A binder at this site has two kinds of surface to cover: a helical stretch mixing glycines with greasy and charged side chains, and a loop in which phenylalanines alternate with polar residues. Both belong to an AgmX/PglI C-terminal domain-containing protein from Xanthomonadaceae, and the binder is a nanobody. All structures and outcomes here are computed predictions, not laboratory measurements.

Target sequence: MTAFILLALQLATAPVSFEQAKVLADSYEASLSPSAKLALVKTQGGALGAAFEKCGSLAESPIKPFTVVAHVSEIGATDQTWLSGNSSLAQCVQRKLSTATFPANGGRSFYTSYEFTFEP

Starting nanobody: EVQLQASGGGFVQPGGSLRLSCAASGSISSKYFVGWFRQAPGKEREFVSAISGGGLGVSYYADSVKGRFTISRDNSKNTVYLQMNSLRAEDTATYYCAPLNGDYPNDDPDYWGQGTQVTVSS

The two are predicted to dock like this:
Amino acid sequence: MTAFILLALQLATAPVSFEQAKVLADSYEASLSPSAKLALVKTQGGALGAAFEKCGSLAESPIKPFTVVAHVSEIGATDQTWLSGNSSLAQCVQRKLSTATFPANGGRSFYTSYEFTFEP
Amino acid sequence: EVQLQASGGGFVQPGGSLRLSCAASGSISSKYFVGWFRQAPGKEREFVSAISGGGLGVSYYADSVKGRFTISRDNSKNTVYLQMNSLRAEDTATYYCAPLNGDYPNDDPDYWGQGTQVTVSS
């Protein structure tokens, strides 16, 4: 890659908003076979259990729904997250989910989302 | 180890409703999510919805059922419910409940049990 090609690639990497990240997550998840989606949800379930064990004491009734979107790197590490919501619970859960690891996706990064609702 | 048993299936017309039950043999740890899964003939098993077995009652849904299905629990009965509204033909399947974050082999009938049949047909 020449210096001009590297510069062009850097200019093309504009910041991703929550809305853009959510669209990318929905697209990725829709592309998955049922077995791949099941494997994704199993990994998310482990991360969710750990997050809510740590963060659950911050909940205040009524608990408002929130969404975390994650970017997962080529090696399966969560390296960026976006939050839709502003409660202390939501922020705590976002921080815990930022440490989640996933099985490598054939050396490809991806977006995925966690959409949380709560019993009344 | 907690054992889970699904029931409550039946025949219903499109647009109708059913409530499925998942009875647990004992208390469900706050670290476990109880999941609903379904399998239509000739298709792979897929995730439907999950709820925390304790704690806050955190709910999670597959995109295909959001807004139509509601998962809930009654800890006094050690039972998780799936309220299915606005049912469609594509919801026809055998429904199973199992731990979401447990180890579940795809084809082990002793692990998944018999499930409960939901049929949506005019």

Residues are numbered sequentially along each chain, not by an antibody scheme. Every mutation is in the nanobody and is made on the running best, initially the starting sequence.

Q: What does V58I/S59G, in CDR2, do to the starting design?

A: Predicted binding is essentially unchanged, and the pair is not kept. Isoleucine lies against target F52, F116 and F118, as valine does. Glycine preserves the hydrogen bond from position 59 to target T117, which joins the backbones and needs no side chain. Elsewhere, binder K31 loses its salt bridge to target E53, and binder L56 loses touch with target F118.

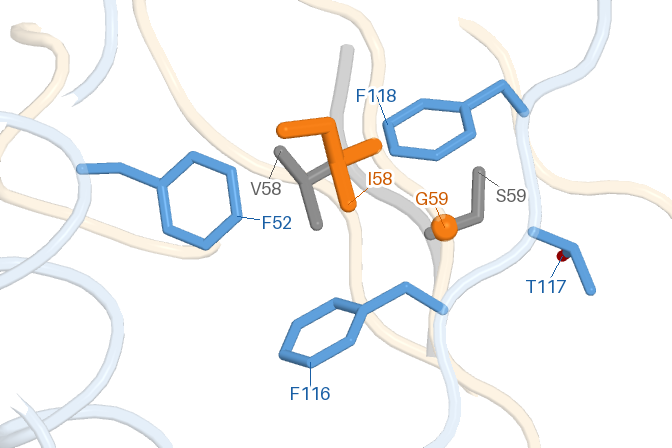
V58I/S59G is shown with old side chains in gray, new ones in orange, and target F52, F116, T117 and F118 in blue. These views use one predicted model apiece and draw its polar contacts as dashes; the description keeps to bonds found in a majority of the models.

Q: How does G57V, in the same loop, fare?

A: It leaves predicted binding about the same, so glycine stays. G57 only grazes the target loop, whereas valine rests against target E119 and forms a backbone hydrogen bond with it. However, binder R73 loses its own hydrogen bond to E119, and the salt bridge from binder K31 disappears, so gains and losses may cancel.

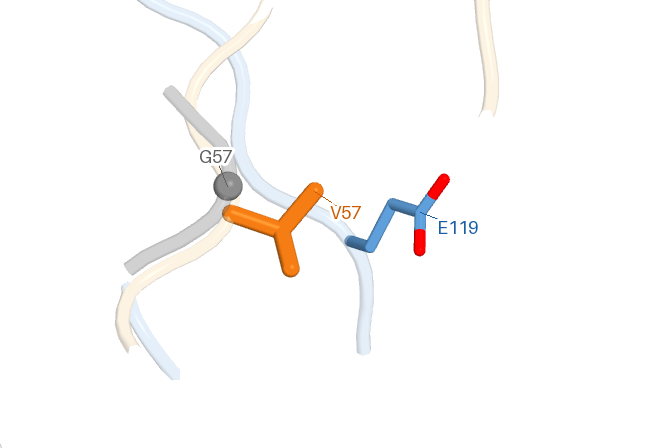
G57V is shown beside target E119.

Q: What happens with V58T?

A: Predicted binding is greatly reduced, and valine is retained. The variant cannot be placed on the target with confidence, so its contacts are unknown. Threonine has nearly the shape of valine but replaces a methyl with a hydroxyl. Burying that polar group among target F52, F116 and F118 is probably costly, as their rings are poor substitutes for water.

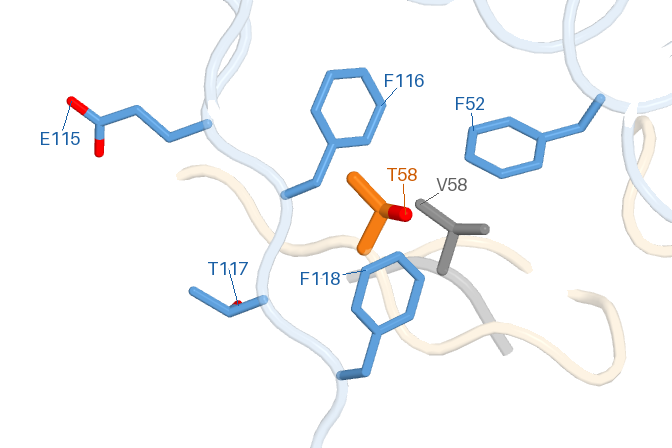
V58T is shown with target F52, E115, F116, T117 and F118.

Q: What is the effect of N101T/G102P in CDR3?

A: Predicted binding is improved, and this design becomes the running best. Position 101 gives up contact with target G45, while proline settles against target K42, which glycine hardly reaches. Binder L100 and N106 also engage K42, the latter by a hydrogen bond, and binder Y60 meets target L48, although binder K31 lets go of target E53. Proline restricts the backbone and may hold CDR3 in a suitable shape, but neither mutation is tested alone.

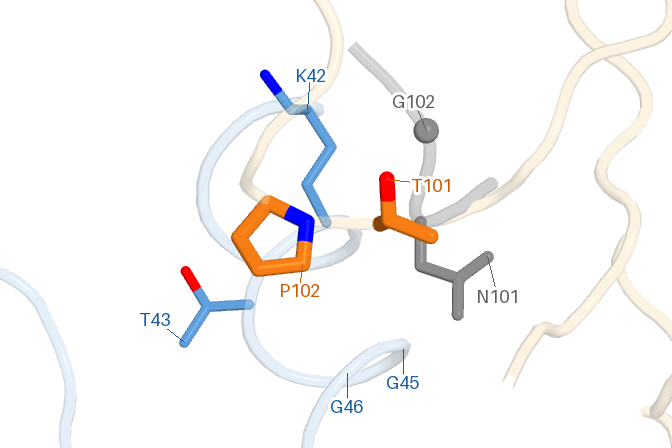
N101T/G102P is shown with target K42, T43, G45 and G46.

Q: How does F33I/L56I, spanning CDR1 and CDR2, compare?

A: The pair reduces predicted binding and is set aside. Binder F33 covers target L48 and G49 on the helix, whereas the smaller isoleucine touches G45 instead. At binder position 56, isoleucine keeps most of leucine's neighbours, including target F52 and F118, but loses I63. Removing a flat ring from the helix surface is a plausible cause, though this design cannot separate the two mutations.

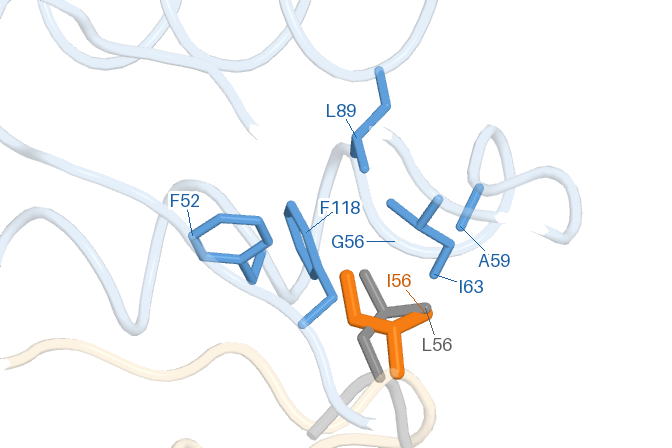
L56I is shown among target F52, G56, A59, I63, L89 and F118.

Q: What comes of P102F in CDR3?

A: Predicted binding is reduced, so proline remains. Phenylalanine still touches target K42 and also reaches T43, but binder L100 loses its contact with K42. The larger side chain may not make up for losing proline's constraint on the loop.

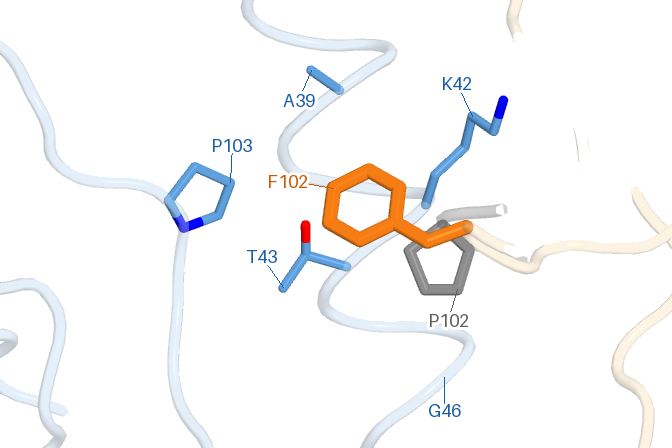
P102F is shown with target A39, K42, T43, G46 and P103.

Q: And N106E, further along CDR3?

A: This mutation reduces predicted binding and is dropped. Asparagine's hydrogen bond to target K42 becomes a salt bridge, and the glutamate also touches target L38, while binder L100 loses target G45. These mostly attractive contacts do not explain the result. One possibility is that stripping water from the new charge costs more than the salt bridge repays.

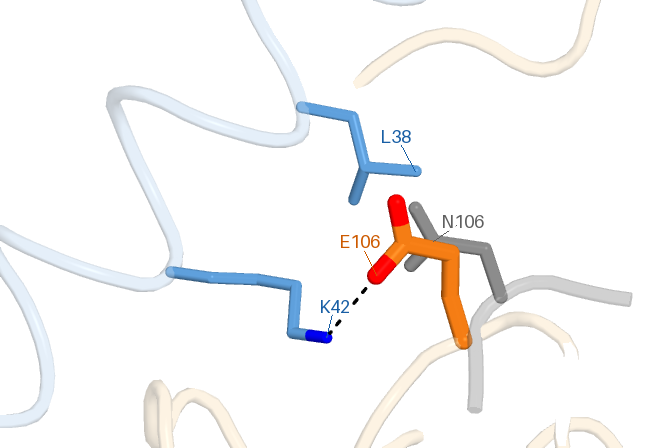
N106E is shown beside target L38 and K42.

Q: What does S59R do in CDR2?

A: It improves predicted binding and is carried forward. The backbone pairing with target T117 survives, although serine's additional hydrogen bonds to that residue go. Arginine reaches further, bonding to the backbone of target F118 and lying against E119, and binder Y60 gains a hydrogen bond to the backbone of target S113. A long, positive side chain may suit this acidic loop in the present design, though no salt bridge from it is modelled.

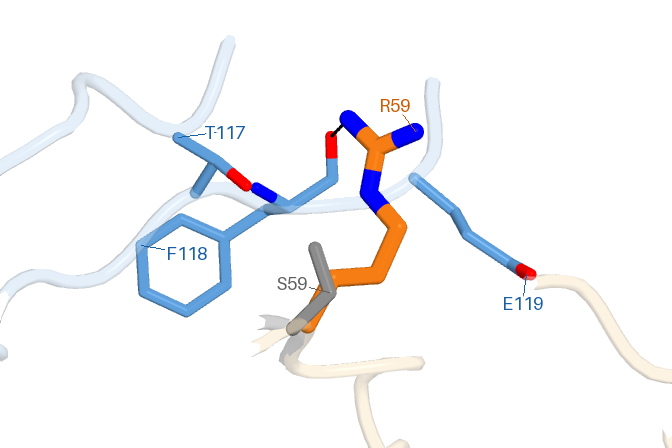
S59R is shown with target T117, F118 and E119.

Q: How does the design respond to L100N in CDR3?

A: Predicted binding is improved, giving a new running best. Leucine makes nonpolar contact with target V41, K42 and G45. Asparagine stays against V41 and K42 and adds a hydrogen bond to the backbone of V41, which may account for the gain. Binder Y60 also shifts, leaving target Q44, S113 and Y114 for F116, so the effect may not be purely local.

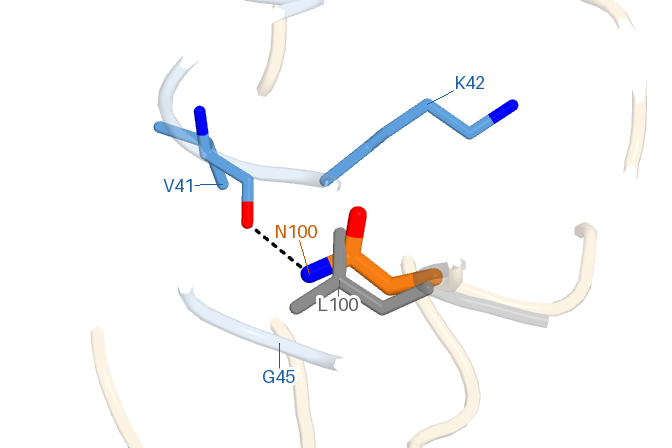
L100N is shown with target V41, K42 and G45.

Q: What about L56I on its own?

A: Alone, it improves predicted binding and joins the running best. Isoleucine keeps contact with target F52, A59, I63 and F118 and loses L89, so the contacts offer no clear reason. Branching nearer the backbone may fit this hydrophobic patch better. The result points to F33I as the liability in the earlier pair, although the surrounding sequence has changed since then.

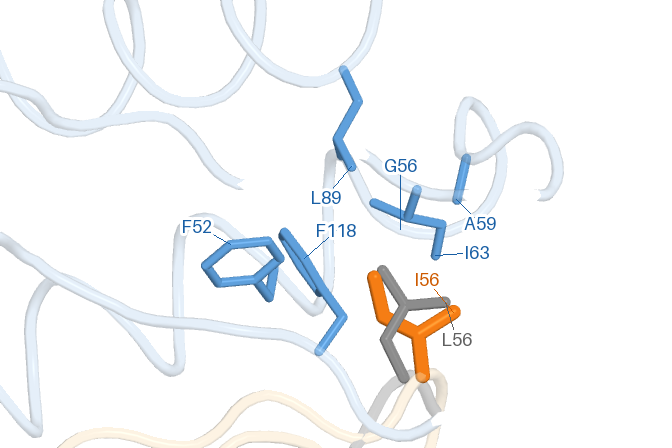
L56I is shown with target F52, G56, A59, I63, L89 and F118.

Q: What happens when R59S restores the original serine?

A: Predicted binding is about unchanged, and the running best keeps arginine. Serine holds the backbone pairing with target T117 and regains other hydrogen bonds to it. Meanwhile, target E119 loses contact with binder positions 51 and 59, and its salt bridge to binder R73. Arginine's earlier advantage therefore seems to depend on context, while the backbone pairing persists with serine, glycine and arginine alike.

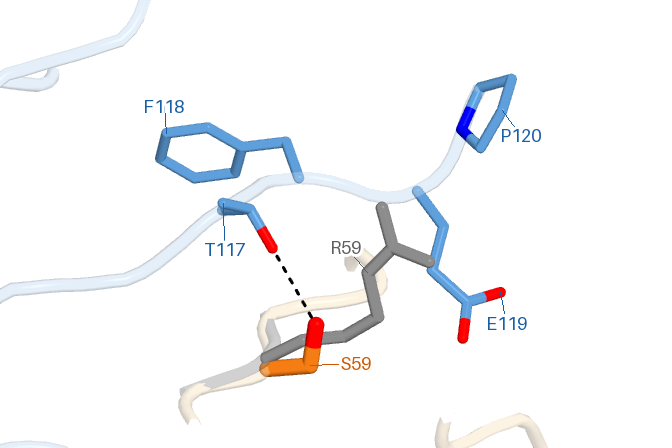
R59S is shown with target T117, F118, E119 and P120.

Q: How does F33Y in CDR1 fare?

A: Predicted binding is sharply reduced, and phenylalanine stays. Tyrosine still covers target L48 and G49 and adds G45, but binder N100 loses its hold on target V41, including the hydrogen bond, and binder N106 parts from target K42. The extra hydroxyl may find neither room nor a partner against the helix, disturbing CDR3 in turn.

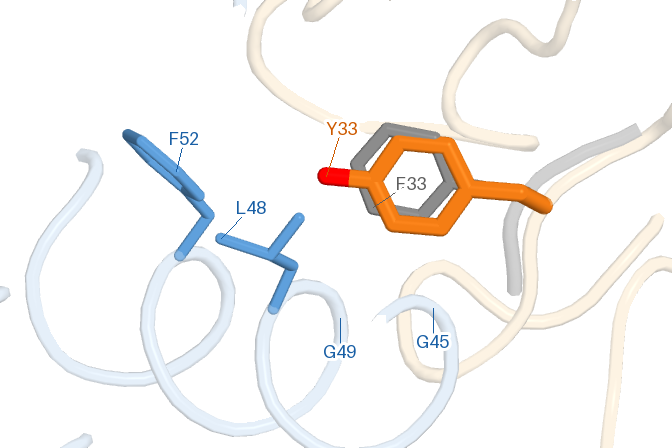
F33Y is shown with target G45, L48, G49 and F52.

Q: What does F33K do at the same position?

A: It greatly reduces predicted binding and is discarded. No reliable arrangement of the complex emerges, so there are no new contacts to compare. Lysine would put a flexible, charged chain where the ring covers target L48 and G49, a nonpolar surface that is unlikely to compensate for a buried charge.

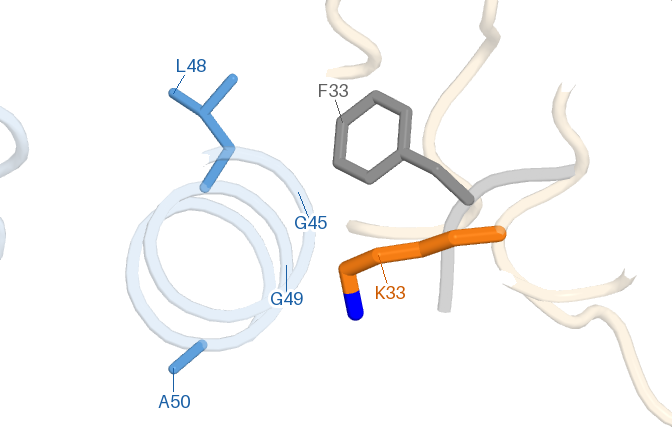
F33K is laid onto the earlier design's pose, with target G45, L48, G49 and A50.

Q: What is the result of G57L in CDR2?

A: Predicted binding is reduced, so glycine is kept. In the running best, G57 now has a backbone hydrogen bond to target E119. Leucine loses it and merely brushes the loop, and E119 also loses its contact with binder I51 and its salt bridge to binder R73. Since valine is tolerated in the starting design, the trouble may lie in leucine's shape or the loop's present fit, rather than in having any side chain here.

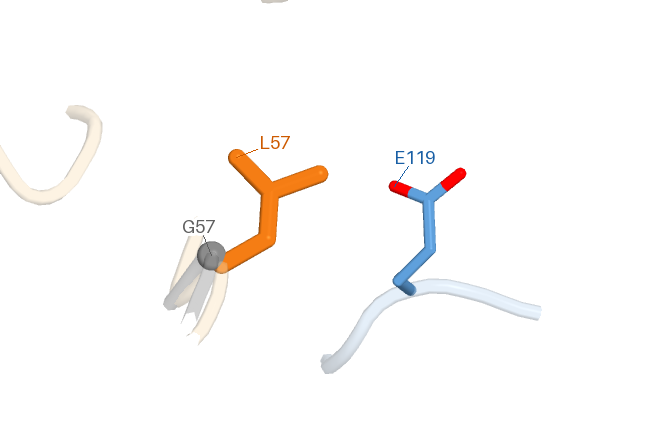
G57L is shown beside target E119.

Q: How does V58W compare with the running best?

A: Predicted binding is strongly reduced, and the mutation is not kept. Tryptophan retains target F52 and F118 but trades F116 for L48. Binder F33 moves from target L48 and G49 to V41 and G45, and binder E44 loses a hydrogen bond to target S35. The bulky ring appears to crowd F33 out of its place.

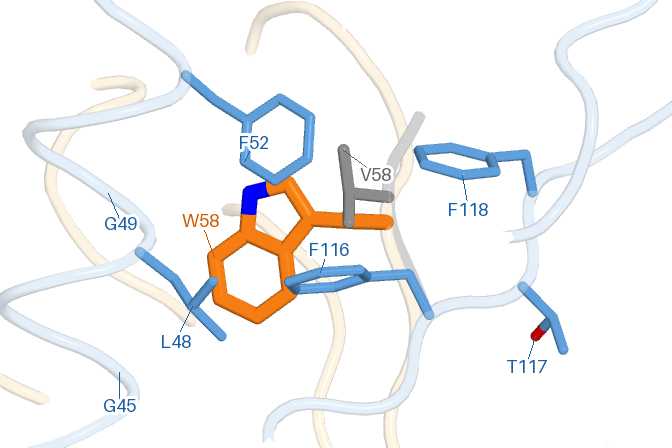
V58W is shown with target G45, L48, G49, F52, F116, T117 and F118.

Q: What does V58L do there?

A: It reduces predicted binding by a large margin, so valine stays. Leucine touches the same target F52, F116 and F118, yet binder F33 loses target G49 and binder E44 loses a hydrogen bond to target S35. These small changes hardly explain so large a drop. Given the tolerance of isoleucine in V58I/S59G and the results for threonine and tryptophan, the position probably needs a compact, nonpolar side chain branched at its first carbon.

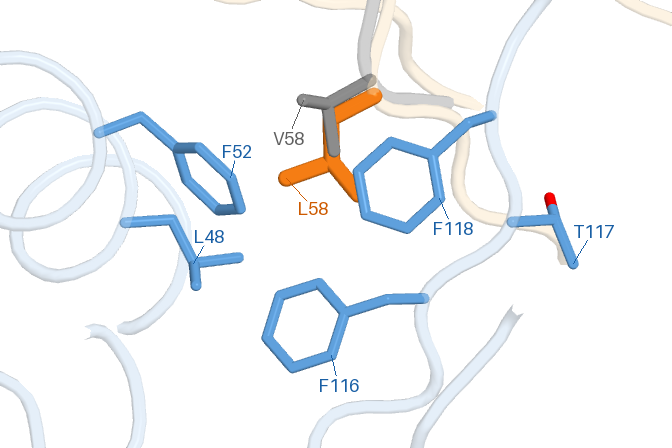
V58L is shown with target L48, F52, F116, T117 and F118.

The best design overall carries L56I/S59R/L100N/N101T/G102P. Its predicted binding is greatly improved over the start, and its interface is modelled with confidence.

Final nanobody: EVQLQASGGGFVQPGGSLRLSCAASGSISSKYFVGWFRQAPGKEREFVSAISGGGIGVRYYADSVKGRFTISRDNSKNTVYLQMNSLRAEDTATYYCAPNTPDYPNDDPDYWGQGTQVTVSS

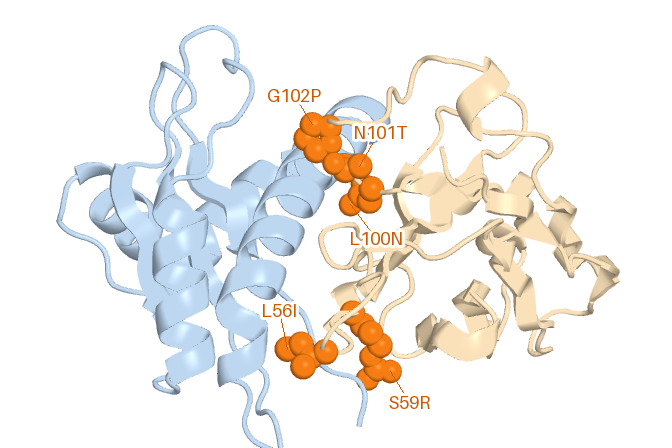
The whole final complex is shown with the target in pale blue, the binder in pale orange, and side chains that differ from the start as orange spheres.

Against this target, the predictions favor closely fitted hydrophobic side chains at the centre of the interface: binder I56 and V58 against the patch around target F52 and F118, and binder F33 over target L48 and G49. Beside them, binder G57 and position 59 pair with the backbone of target E119 and T117, with arginine or serine serving about equally at 59 in the final setting. Along the helix, they favor binder N100 bonded to the backbone of target V41, the T101/P102 pair, and a neutral N106 next to target K42. The framework adds modelled contacts that no mutation tests, including binder F37, F47 and K66 with target L38, V41 and E115, respectively.

The predictions argue most strongly against tyrosine or lysine at binder position 33 and threonine, leucine or tryptophan at 58. They also disfavor leucine at 57, phenylalanine at 102 and glutamate at 106. Here they reward matching shape and backbone hydrogen bonds more than added bulk, and at 33 or 58 even a single hydroxyl is enough to reduce predicted binding sharply.